Q: The target is the bacterial quinol monooxygenase YgiN: MKTMNNTIHIVVELVAQEGKFDEMKDIFSELASATREEKGVISYSFIEDENRKNTLLSVEEWQDEESEKKHWDTPHLKSALKKANEVFASEPIVHKGKKII

The starting nanobody, numbered sequentially like the target, is: QVQLQESGGGLVQAGGSLRLSCAASGRTSSILSMGWYRQAPGKEREFVATINDDGGTNYADSVKGRFTISRDNAKNTVYLQMNSLKPEDTAVYYCAALLIYTDDYTGQTKLRLYWGQGTQVTVSS

A: All the structures and binding outcomes here are computed predictions, not measurements.

Q: Leu32, in the binder's CDR1, rests against target Lys78, Leu81 and Lys82. Is the p.Leu32Ser variant predicted to be a stronger binder than the start, or a weaker one?

A: A far weaker one, with no reliable placement on the target. Serine is probably too small and polar to cover a patch made of leucine and lysine carbon chains.

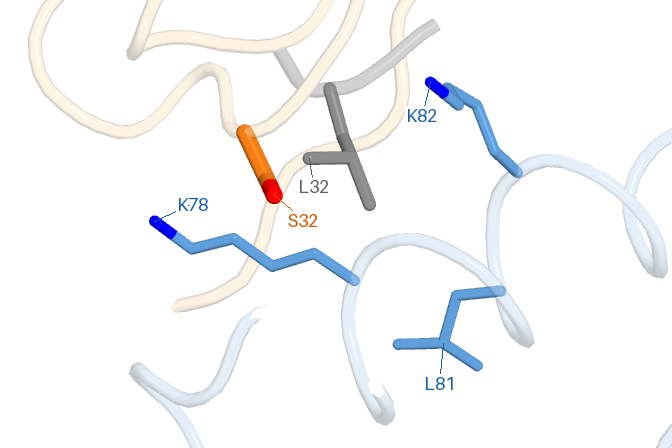
The p.Leu32Ser change, with the old side chain gray, the new one orange, and target Lys78, Leu81 and Lys82 blue. Dashes in these pictures mark polar contacts in a single prediction; the discussion ignores those that don't recur across predictions.

Q: CDR3 Leu111 contacts target Trp72, Leu81 and Pro92. Does p.Leu111Val push predicted affinity up or down?

A: Up, so this becomes the working design. Valine keeps the Trp72 and Pro92 contacts, and its shorter hydrophobic side chain may fit more comfortably.

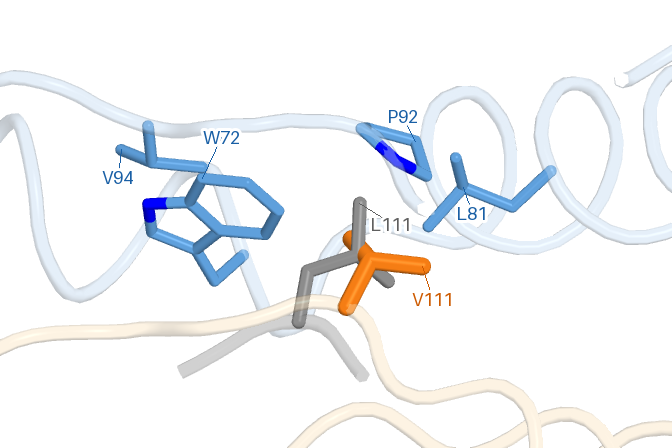
The p.Leu111Val change beside target Trp72, Leu81, Pro92 and Val94.

Q: CDR2 Asp53 forms a salt bridge with target Lys82, while binder Val111 meets target Trp72 and Pro92. Is p.Asp53Ser/p.Val111Leu expected to keep, gain or lose binding?

A: To lose a great deal, and no dependable complex emerges. Restoring leucine undoes the earlier gain, but the starting design docks with that leucine, so the missing salt bridge probably matters too.

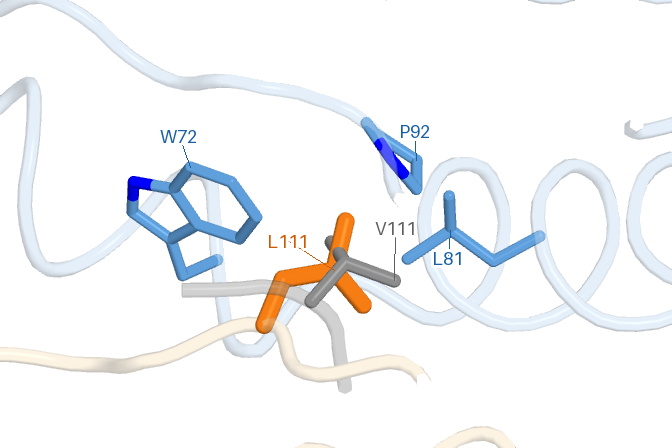
The p.Val111Leu change beside target Trp72, Leu81 and Pro92.

Q: In the working design's CDR2, Asn52 lies against target Lys82 and Asp54 grazes it. Does p.Asn52Thr/p.Asp54Gly make a better predicted binder?

A: No, a worse one. Threonine still meets Lys82 and binder Ser33 gains a hydrogen bond to target Asn85, but glycine makes no lasting contact. Lost negative charge or a looser loop could be responsible, though the two changes cannot be separated.

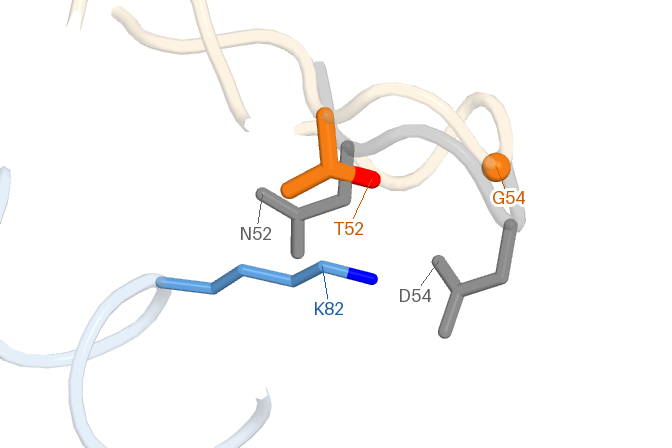
The p.Asn52Thr/p.Asp54Gly changes beside target Lys82.

Q: CDR3 Leu98 sits against target Leu81 and Asn85. Does p.Leu98Arg favour or disfavour modelled binding?

A: It strongly disfavours it, leaving the binder without a convincing position. A long, charged side chain is probably hard to accommodate against Leu81.

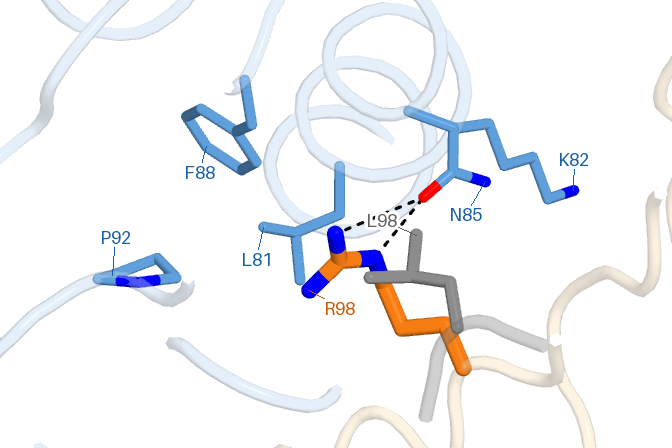
The p.Leu98Arg change among target Leu81, Lys82, Asn85, Phe88 and Pro92.

Q: At that same contact with target Leu81 and Asn85, is p.Leu98Phe predicted to make the binder stick better?

A: No, it makes predicted binding worse. Phenylalanine keeps both partners and reaches target Phe88, and binder Ser33 bonds to Asn85. These contacts do not explain the loss, though the ring may be too bulky.

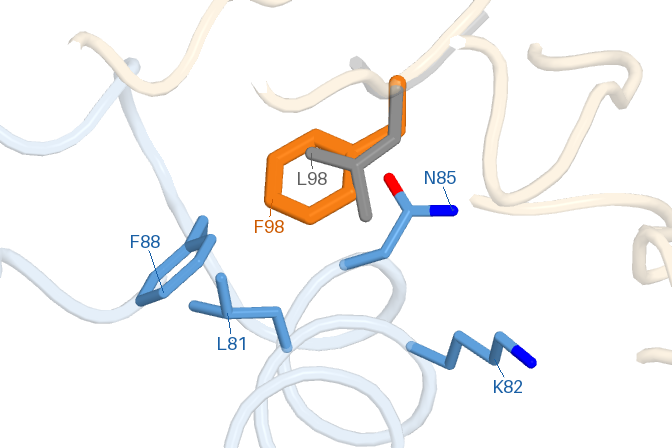
The p.Leu98Phe change among target Leu81, Lys82, Asn85 and Phe88.

Q: Binder Asn52 leans on target Lys82. Is p.Asn52Tyr computed to bind more strongly or more weakly than the working design?

A: More weakly. Tyrosine retains Lys82 and adds a hydrogen bond to target Glu86, so the contacts offer no clear reason.

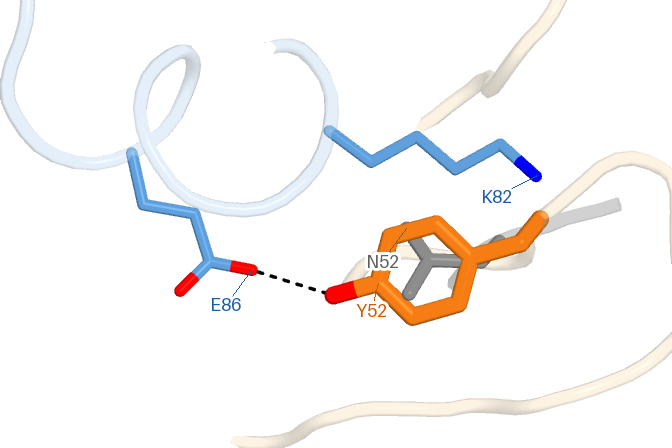
The p.Asn52Tyr change beside target Lys82 and Glu86.

Q: Binder Val111 nestles against target Trp72 and Pro92. Does p.Val111Tyr move expected affinity up or down?

A: Sharply down, with no trustworthy bound arrangement. Since valine beats leucine and tyrosine fares badly, space here appears limited.

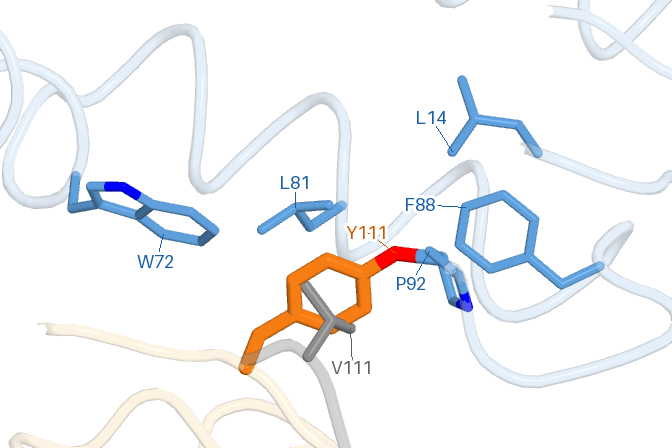
The p.Val111Tyr change among target Leu14, Trp72, Leu81, Phe88 and Pro92.

Q: CDR3 Thr109 touches target Trp72. Should p.Thr109Ser keep, gain or lose binding?

A: It is predicted to gain, and it joins the working design. Serine still touches Trp72, while binder Lys110 now meets target Val94 and binder Ser33 bonds to target Asn85. Removing a methyl group may let the loop settle. The Ser33 bond alone is a poor explanation, since losing variants have it too.

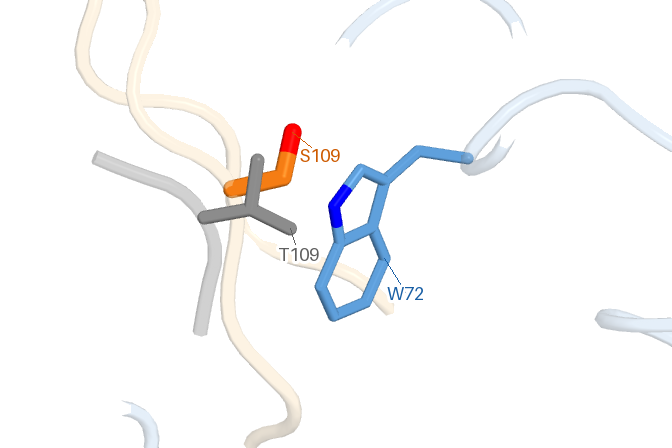
The p.Thr109Ser change beside target Trp72.

Q: Binder Ser109 and Lys110 contact target Trp72 and Val94, respectively. Does p.Ser109Arg/p.Lys110Arg give a better modelled binder?

A: No, a worse one. Binder Arg109 keeps Trp72 and forms a salt bridge with target Asp73, but lies near the positive target Lys69. Binder Arg110 only brushes Trp72 and Val94. Repulsion or poorer packing could contribute, and neither change is isolated.

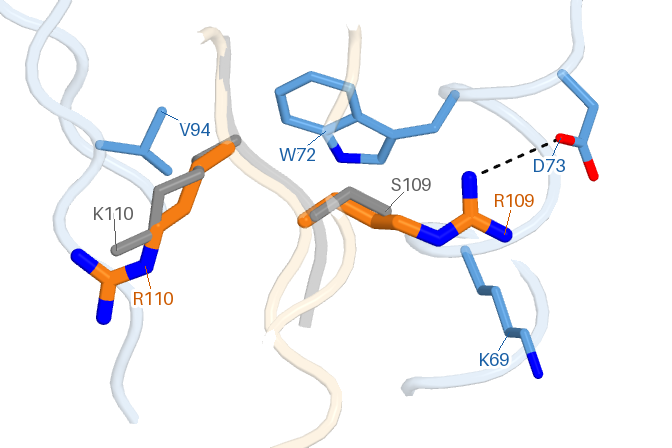
The p.Ser109Arg/p.Lys110Arg changes among target Lys69, Trp72, Asp73 and Val94.

Q: CDR1 Ser33 hydrogen-bonds to target Asn85, and CDR3 Leu113 rests on target Glu91, bonding to it through its own backbone. Do the predictions favour or disfavour p.Ser33Val/p.Leu113Arg?

A: They favour it, and both changes carry forward. Valine lies against target Lys82 and Asn85, while arginine keeps the backbone bond and hydrogen-bonds to Asn85's side chain and backbone. Binder Tyr37 shifts from Asn85 to target Glu86, binder Asn58 loses its bond to Glu86, and binder Leu98 leaves target Leu81. A closer hold around Asn85 may explain the gain, but the credit belongs to the pair.

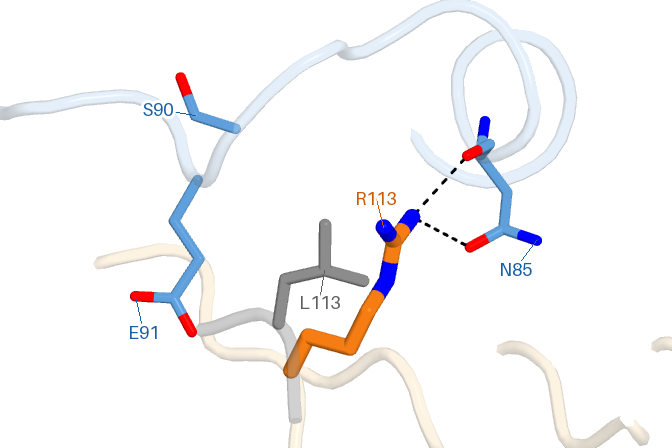
The p.Leu113Arg change beside target Asn85, Ser90 and Glu91.

Q: CDR3 Ile100 fits against target Trp72, Lys78 and Leu81. Is p.Ile100Trp expected to make the binder stick better?

A: No, expected binding is much worse. Tryptophan keeps Trp72 and Lys78 but loses Leu81, although binder Arg112 gains packing against target Glu91. The large ring probably cannot tuck in as isoleucine does.

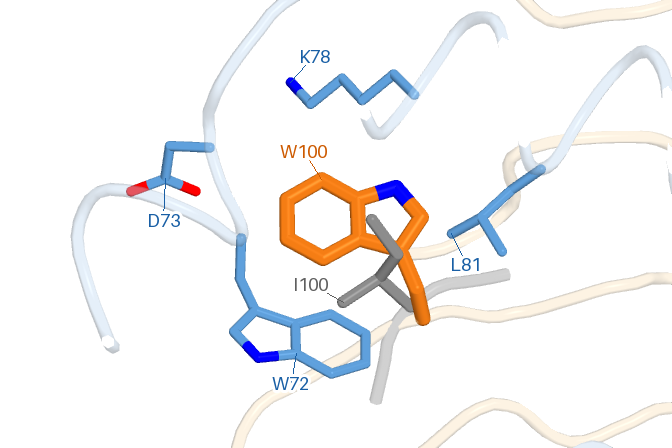
The p.Ile100Trp change among target Trp72, Asp73, Lys78 and Leu81.

Q: Binder Leu32 still covers target Lys78, Leu81 and Lys82. Is p.Leu32Asn a stronger or weaker binder in the predictions?

A: Far weaker. Asparagine retains only Lys82. Binder Val33 loses target Asn85, and binder Thr50 and Asn58 replace Tyr37 in bonding to target Glu86. As with serine, a polar side chain seems unable to supply leucine's hydrophobic packing.

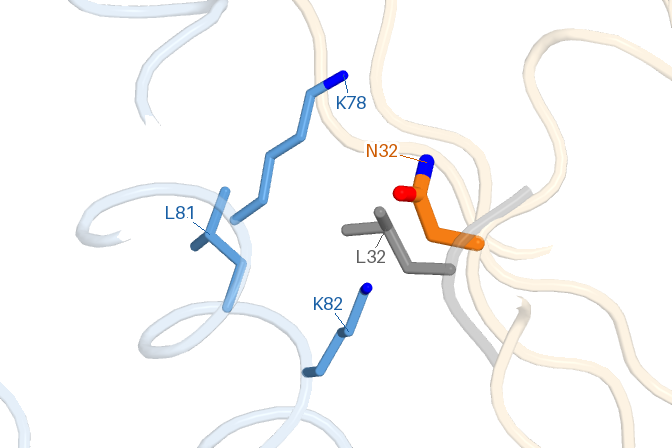
The p.Leu32Asn change beside target Lys78, Leu81 and Lys82.

Q: CDR3 Arg112 makes a salt bridge with target Glu91. Does p.Arg112Lys send computed affinity up or down?

A: Neither, it seems, so arginine stays. Lysine scarcely reaches Glu91, while binder Gln108 picks up target Lys96. Either the bridge contributes little or the new contact offsets its loss.

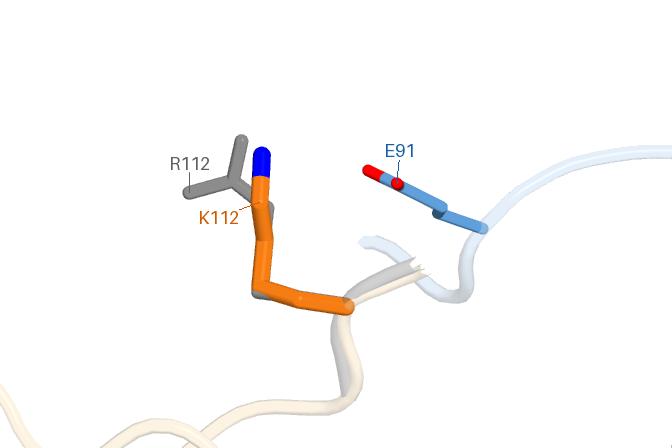
The p.Arg112Lys change beside target Glu91.

Q: Binder Leu98 now rests on target Asn85 alone. Is p.Leu98Val expected to keep, gain or lose binding?

A: Likely to lose it. Valine only skims Asn85, though binder Gln108 gains contact with target Val94 and Lys96. With phenylalanine and arginine also worse, leucine appears to offer a suitable reach without excess bulk or charge.

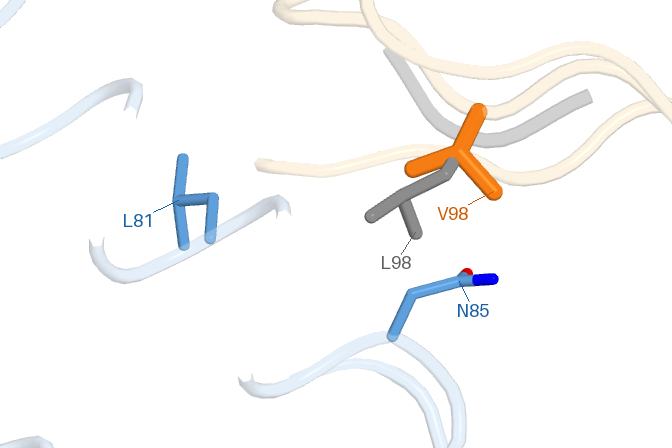
The p.Leu98Val change beside target Leu81 and Asn85.

Q: Binder Ser109 sits on target Trp72. Does p.Ser109Thr make a better predicted binder?

A: No, a worse one. Threonine also touches Trp72, so the contacts leave this unexplained, but it agrees with the earlier preference for serine.

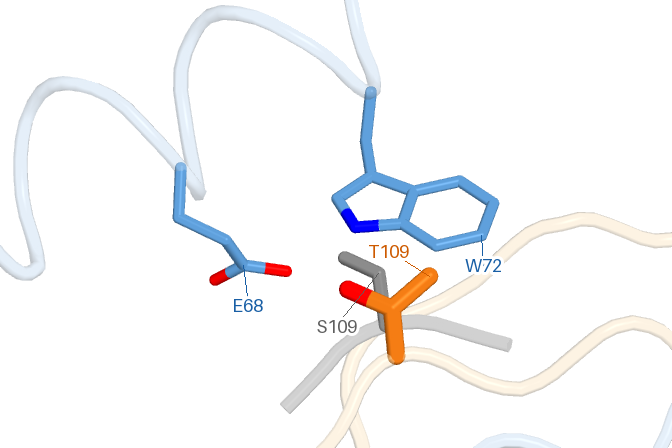
The p.Ser109Thr change beside target Glu68 and Trp72.

Q: Which design is best overall?

A: The one carrying p.Ser33Val/p.Thr109Ser/p.Leu111Val/p.Leu113Arg, which has a confidently modelled interface and is predicted to bind far better than the start. Its sequence is: QVQLQESGGGLVQAGGSLRLSCAASGRTSSILVMGWYRQAPGKEREFVATINDDGGTNYADSVKGRFTISRDNAKNTVYLQMNSLKPEDTAVYYCAALLIYTDDYTGQSKVRRYWGQGTQVTVSS

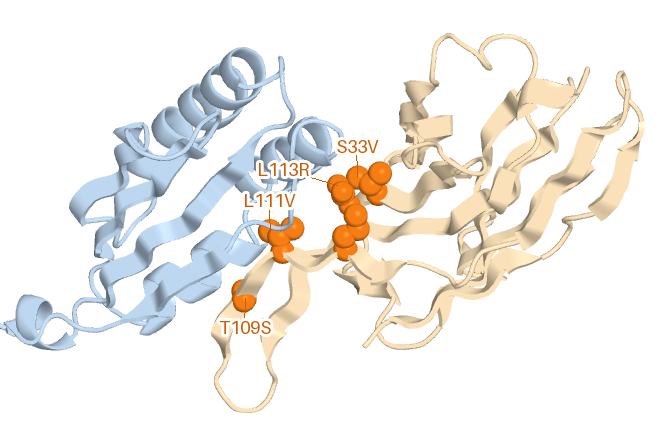
The final complex, with the target pale blue, the binder pale orange, and side chains that differ from the start as orange spheres.

Q: What does this target want from a binder?

A: The predictions favour well-sized aliphatic side chains over the target surface formed by Trp72, Lys78, Leu81, Lys82, Asn85 and Pro92. On the binder, that means Leu32, Leu98, Ile100 and the compact Val111, with a small Ser109 alongside.

Around this core, the favoured design sets binder Asn52, Asp53 and Asp54 against target Lys82, and framework Tyr37 and Phe47 against target Glu86. Binder Val33 and Arg113, favoured as a pair, engage target Asn85. Binder position 112, near target Glu91, accepts arginine or lysine.

The predictions argue against polar residues at binder position 32, aromatic rings at 52, 98, 100 or 111, and a charged or shorter side chain at 98. Variants that remove a CDR2 aspartate or put arginines at 109 and 110 also fare worse, though that evidence comes from paired changes. An added contact is not enough by itself, and the fit of each side chain appears to matter more.